# Nanobody variants against nascent polypeptide-associated complex protein

The target is the nascent polypeptide-associated complex protein of Aeropyrum pernix.

Target sequence: MLPVNPRDLEKMMRRLGIKVEQLSADEARIVLGSGETMVFRSPTVIVMRAKGQPPMVYLVGDYTVEKPREETAAEITEEDVALVAEQAGVSMEEARKALEESGGDIAEAILRLKGEE

Starting nanobody, numbered sequentially: DVQLVESGGGLVQAGGSLRLSCAASGFTFGISFMYWGRQAPGKGREWVSGIIWPGSSKAYASSVKGRFTISRDNAKNTLYLQMNNLKPEDTALYYCAKVVPFIDSDGDLAFAVYWGQGTQVTVSS

Co-folded model of the target and the binder:
Amino acid sequence: MLPVNPRDLEKMMRRLGIKVEQLSADEARIVLGSGETMVFRSPTVIVMRAKGQPPMVYLVGDYTVEKPREETAAEITEEDVALVAEQAGVSMEEARKALEESGGDIAEAILRLKGEE
Amino acid sequence: DVQLVESGGGLVQAGGSLRLSCAASGFTFGISFMYWGRQAPGKGREWVSGIIWPGSSKAYASSVKGRFTISRDNAKNTLYLQMNNLKPEDTALYYCAKVVPFIDSDGDLAFAVYWGQGTQVTVSS
């Protein structure tokens, strides 16, 4: 990278309607299309704005990558298992298995158990 | 790596026209802030024309306004400068440039410019 005369560049940017703002942030998160998340702690944020255009945001700092959460499999609680067992008339073990096979969906687990009968 | 390769310069008579091209690679061209600059013999570098992303706003130095037209083709990653009604004063090495903001060692906002090696334009009287 080579430095330039800052006054000359600033004049051109003003004629283009470009405004630049530096922000501090405690955290920034980018959720990627893969489901992974880039986590920046205490990044510097630079925002470049131009009239009639979406802003450009630059994040400066180190980041870590968090693996995707498997949110599609709902967390199964003992209360959920008990509810399924009671509603379907089955053991806690059978209710837990049905909940696991249904991704934690109580209504689906109950229907599955009752439909087997 | 950022790479900028200018072409289309040459020798032309006063009043003539040239079209400069700048082939860009190594970055996302369609969201970049780009400009053309020039350096005449024995003189400092000066900006000529700038264009923002994706291409909606353009600016020109007063010395070239009405004669030069900047444009970009984001599908071809190419920046253009159409130069009409050329004058001997337009004789210079013309280069394209990409502007990137950064935070310098003092913690202040600054700008870095990447530029190519340039293409010579010589206008004879």

All structures and binding outcomes here are computed predictions, untested by experiment.

## CDR1 and CDR3

Problem: How does the starting nanobody respond to Ile31Leu + Phe102Gly + Ile103Val?

Solution: Predicted affinity rises, and this variant becomes the parent, the design on which further swaps are made. In CDR1, residue 31 still rests on target Met56. In CDR3, residue 102 only grazes target Ile46 before and after, while residue 103 keeps target Thr44 but releases Gln22 and Ile46. The backbones of binder Gly107 and Leu109 gain hydrogen bonds to Gln22, perhaps because a slimmer loop settles closer, though no single swap can be credited.

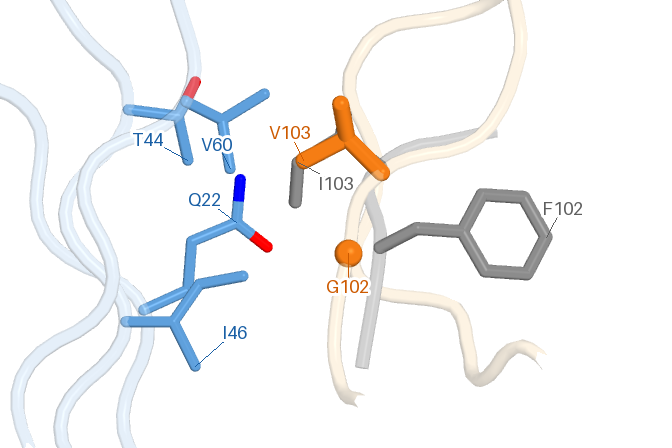
Phe102Gly + Ile103Val near target Gln22, Thr44, Ile46 and Val60, with old side chains gray, new ones orange and target residues blue. Dashes in these pictures mark polar contacts in a single prediction; the description keeps to bonds found in a majority of the models.

## CDR2

Problem: What does removing a positive charge with Lys58Thr do?

Solution: The swap is predicted to be harmless, and the parent stays. Lysine brushes target Leu16 and threonine brushes Arg15 and Leu16, so probably neither contributes much.

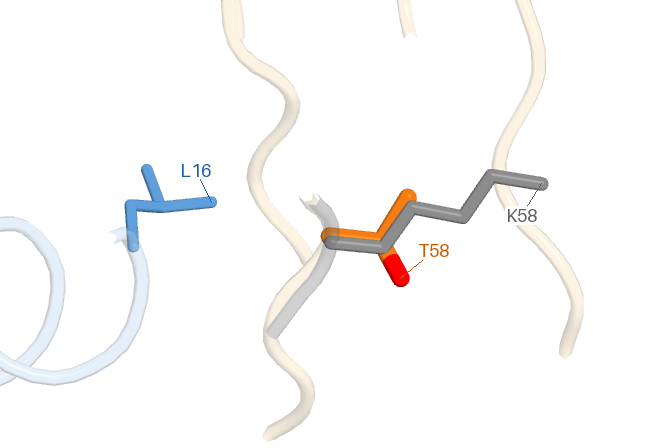
Lys58Thr beside target Leu16.

Problem: Does Ser56Gly alter predicted binding?

Solution: Predicted affinity holds level, so serine remains. Both residues make only glancing contact with target Gln53, suggesting that the hydroxyl is dispensable in this parent.

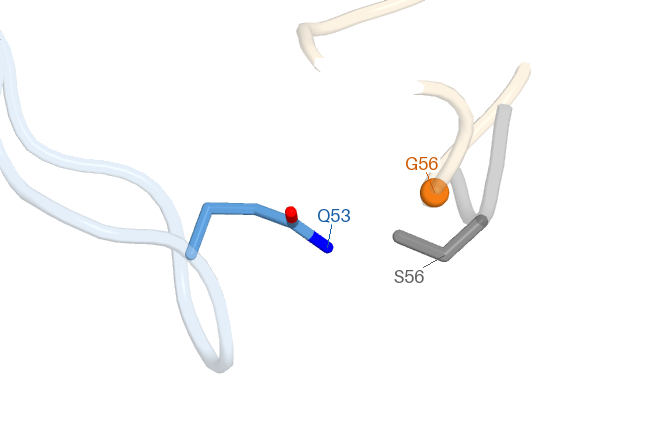
Ser56Gly beside target Gln53.

## CDR3 and CDR2

Problem: How does Val103Thr in CDR3 compare with the parent?

Solution: It is expected to bind about equally well and is not kept. Threonine is more polar than valine but shares its branched shape, which may be why it preserves the packing against target Thr44.

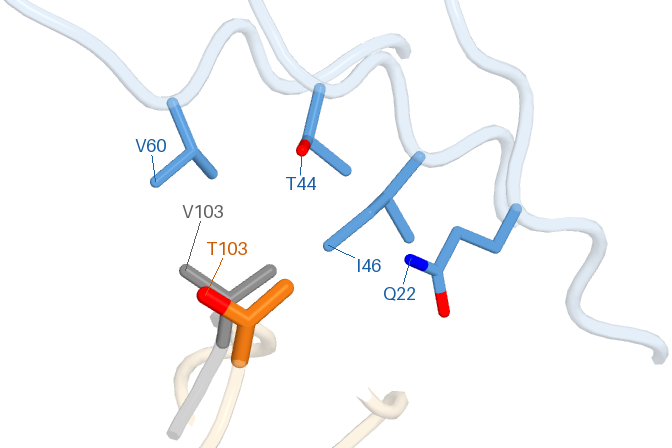
Val103Thr among target Gln22, Thr44, Ile46 and Val60.

Problem: What follows when Ile52Phe puts a ring into CDR2?

Solution: Predicted binding hardly moves, and isoleucine stays. The ring keeps target Ile18, gives up Leu16 and reaches Met48 and Ala50, apparently an even exchange of hydrophobic contacts.

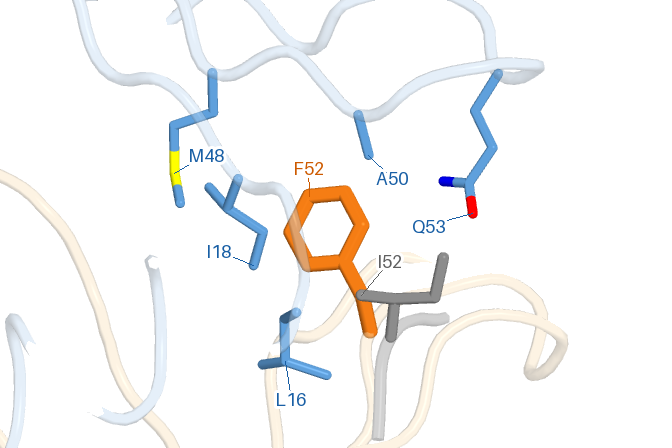
Ile52Phe with target Leu16, Ile18, Met48, Ala50 and Gln53.

Problem: What is the effect of Asp108Asn in CDR3?

Solution: It is predicted to be neutral, leaving the parent in place. Either side chain merely skims target Gln22, so the negative charge seems to matter little.

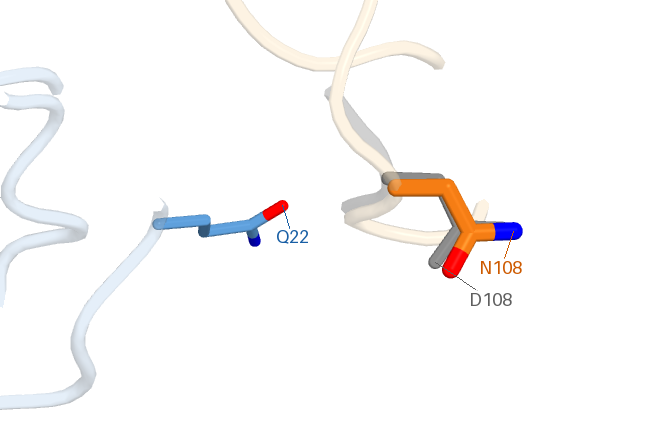
Asp108Asn beside target Gln22.

Problem: How does Pro54Asp in CDR2 fare?

Solution: This variant is expected to be a slightly stronger binder and becomes the parent. Proline rests against Gln53 in a target loop, whereas aspartate forms a hydrogen bond with it, as binder Ser56 now does too. Polar partners plausibly suit the glutamine's amide.

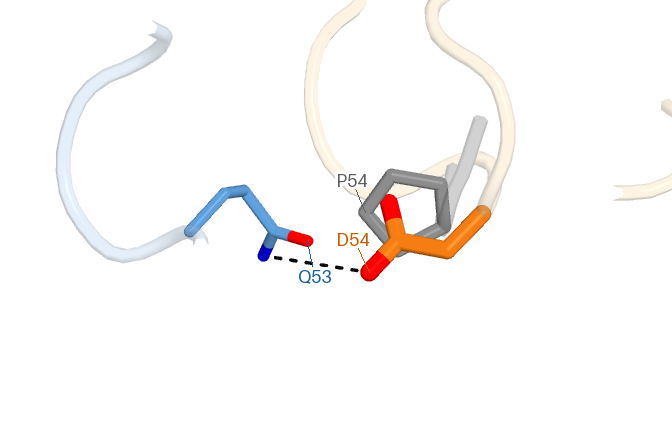
Pro54Asp beside target Gln53.

Problem: What happens with Trp53Leu + Pro101Met, which spans both loops?

Solution: The pair is predicted to weaken binding and is dropped. Binder Leu53 keeps target Met56 and engages Gln53, but loses tryptophan's contact with Ala50. Binder Met101 keeps target Met48 and Tyr58 while trading Ile46 for Met13 and Val20. Losing the broad aromatic ring or proline's rigidity could be responsible, but the two swaps are not separated.

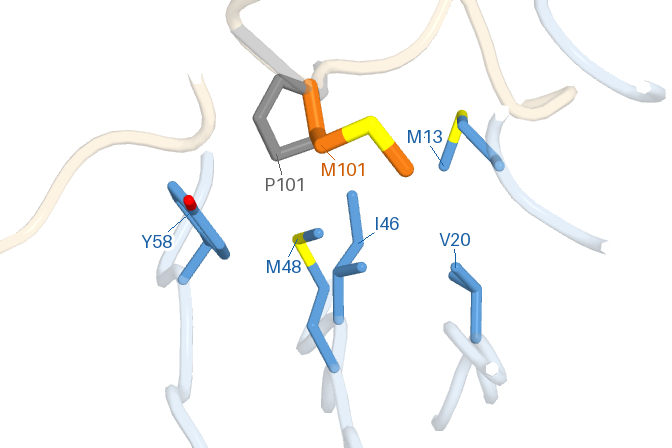
Pro101Met among target Met13, Val20, Ile46, Met48 and Tyr58.

Problem: With Asp54 now in the parent, what does Asp108Asn do?

Solution: Predicted affinity is again essentially unchanged, and the swap is set aside. Contacts shuffle elsewhere, but residue 108 stays at the fringe of target Gln22.

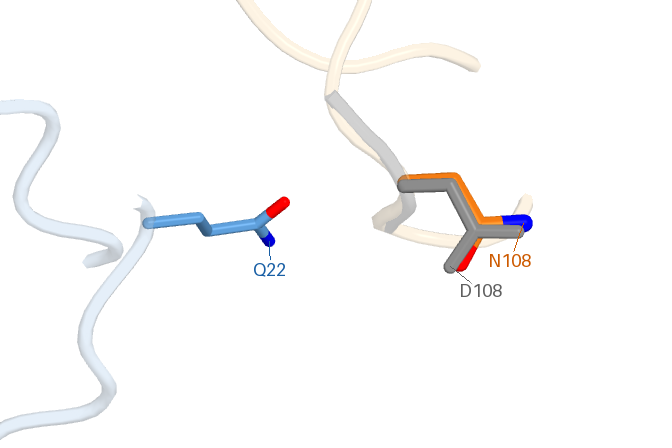
Asp108Asn next to target Gln22.

## CDR3 and its neighbors along the target helix and strands

Problem: Does enlarging a CDR3 side chain with Val99Phe matter?

Solution: The swap is predicted to be harmless but no help, so valine stays. Valine touches target Leu9, and the ring extends to Met12 and Met13 on the same helix. Binder Phe33 loses those very residues, so one ring may simply displace another.

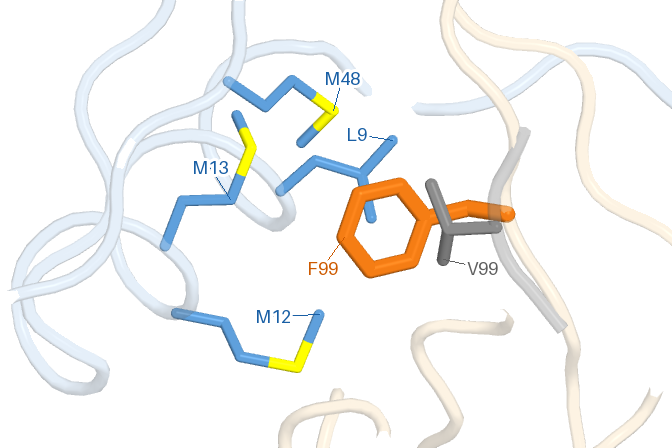
Val99Phe with target Leu9, Met12, Met13 and Met48.

Problem: Where does Asp54Asn + Val103Leu + Val113Ser stand against the parent?

Solution: It is about level in predicted affinity and is not adopted. Binder Asn54 retains the hydrogen bond to target Gln53, and Leu103 adds target Val60 to Thr44. Residue 113, late in CDR3, leaves target Val4 and only brushes Pro3 and Leu9. The effects may be small or may cancel.

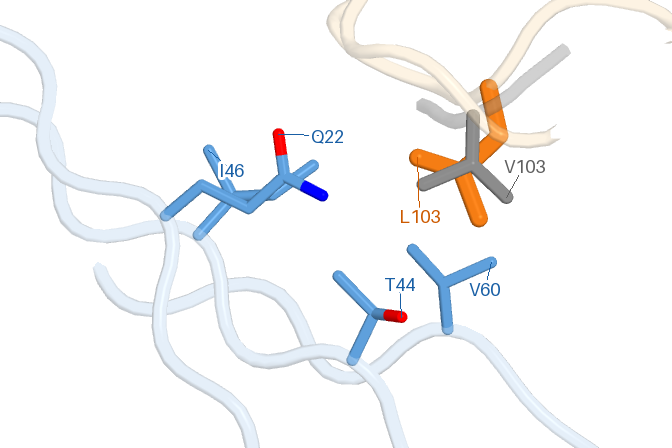
Val103Leu among target Gln22, Thr44, Ile46 and Val60.

Problem: What comes of Pro101Leu + Val113Ser?

Solution: No real change in binding is predicted, and the parent stands. Binder Leu101 covers target Ile46, Met48 and Tyr58 just as proline does, suggesting that proline's rigidity is not essential. Residue 113 again lets go of target Val4, which binder Tyr35 picks up.

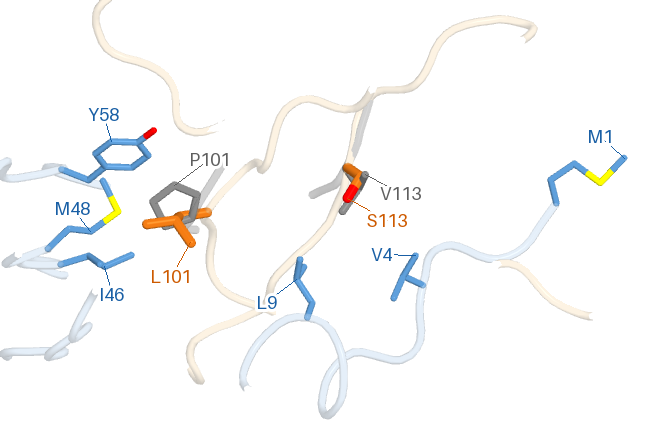
Pro101Leu + Val113Ser with target Met1, Val4, Leu9, Ile46, Met48 and Tyr58.

Problem: How does Phe33Val + Asp108Lys, in CDR1 and CDR3, turn out?

Solution: The pair is predicted to strengthen binding and is carried forward. Binder Phe33 spans target Leu9, Met12, Met13, Leu16 and Ile18, whereas valine reaches only Ile18. Lys108, like aspartate, hardly meets target Gln22. Binder Tyr35 and Trp115 gain target Val4 and Pro3, respectively, which hints at a different seating of the target's N-terminus. The contacts do not clearly explain the gain or assign it to either swap.

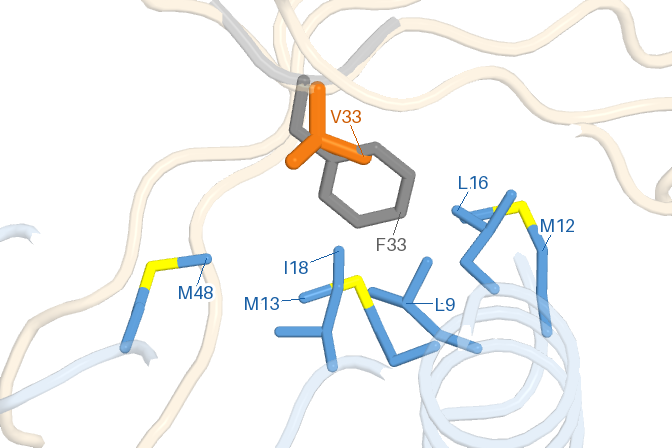
Phe33Val facing target Leu9, Met12, Met13, Leu16, Ile18 and Met48.

## The second half of CDR3

Problem: What does Asp106Ser do to this parent?

Solution: Predicted affinity stays about the same, so aspartate is retained. Neither residue makes lasting contact with the target, which probably explains the indifference.

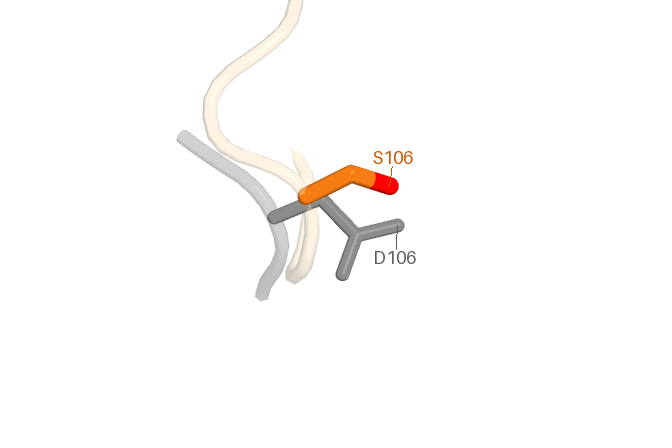
Asp106Ser, with no target residue near enough to draw.

Problem: How does Val113Ser behave as a single swap?

Solution: It is predicted to be helpful and is kept. In this parent, valine is already off target Val4, and both side chains only graze Leu9. A small polar residue may suit a spot with little packing left to lose. The earlier, neutral variants containing Ser113 did give up Val4 and carried other swaps, so context may matter, although the contacts offer no firm explanation.

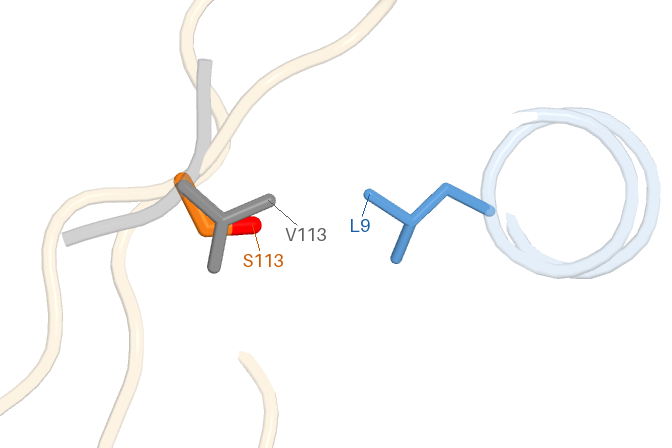
Val113Ser beside target Leu9.

## The whole interface

The best design carries Ile31Leu + Phe33Val + Pro54Asp + Phe102Gly + Ile103Val + Asp108Lys + Val113Ser. It is expected to be a far stronger binder than the start, with moderate confidence in the modelled interface.

Its sequence: DVQLVESGGGLVQAGGSLRLSCAASGFTFGLSVMYWGRQAPGKGREWVSGIIWDGSSKAYASSVKGRFTISRDNAKNTLYLQMNNLKPEDTALYYCAKVVPGVDSDGKLAFASYWGQGTQVTVSS

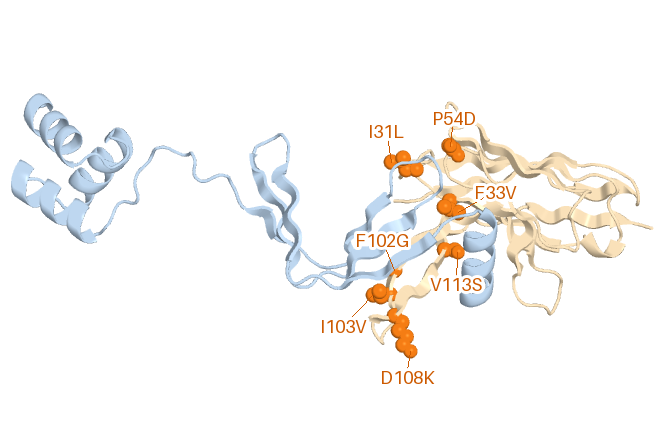
The final complex, with the target pale blue, the binder pale orange and side chains that differ from the start as orange spheres.

The predictions favor hydrophobic cover for this target's methionine-rich surface. The binder's aromatic Tyr35, Trp47 and Phe111 lie along the target helix. On the strands, binder Leu31 and Trp53 meet target Met56, binder Pro101 meets Ile46, Met48 and Tyr58, and binder Leu109 meets Val20 and Ile46. Hydrogen bonds complete the site, running from the CDR3 backbone to target Gln22 and from a polar residue at binder position 54 to target Gln53.

Extra bulk at binder positions 52 and 99 brings no predicted benefit. The favored variants instead have small residues at 33, 102 and 103, each introduced with other swaps, and serine at 113. Binder positions 56, 58, 106 and 108 appear tolerant. The change to avoid, by these predictions, is replacing Trp53 with leucine while placing methionine at 101.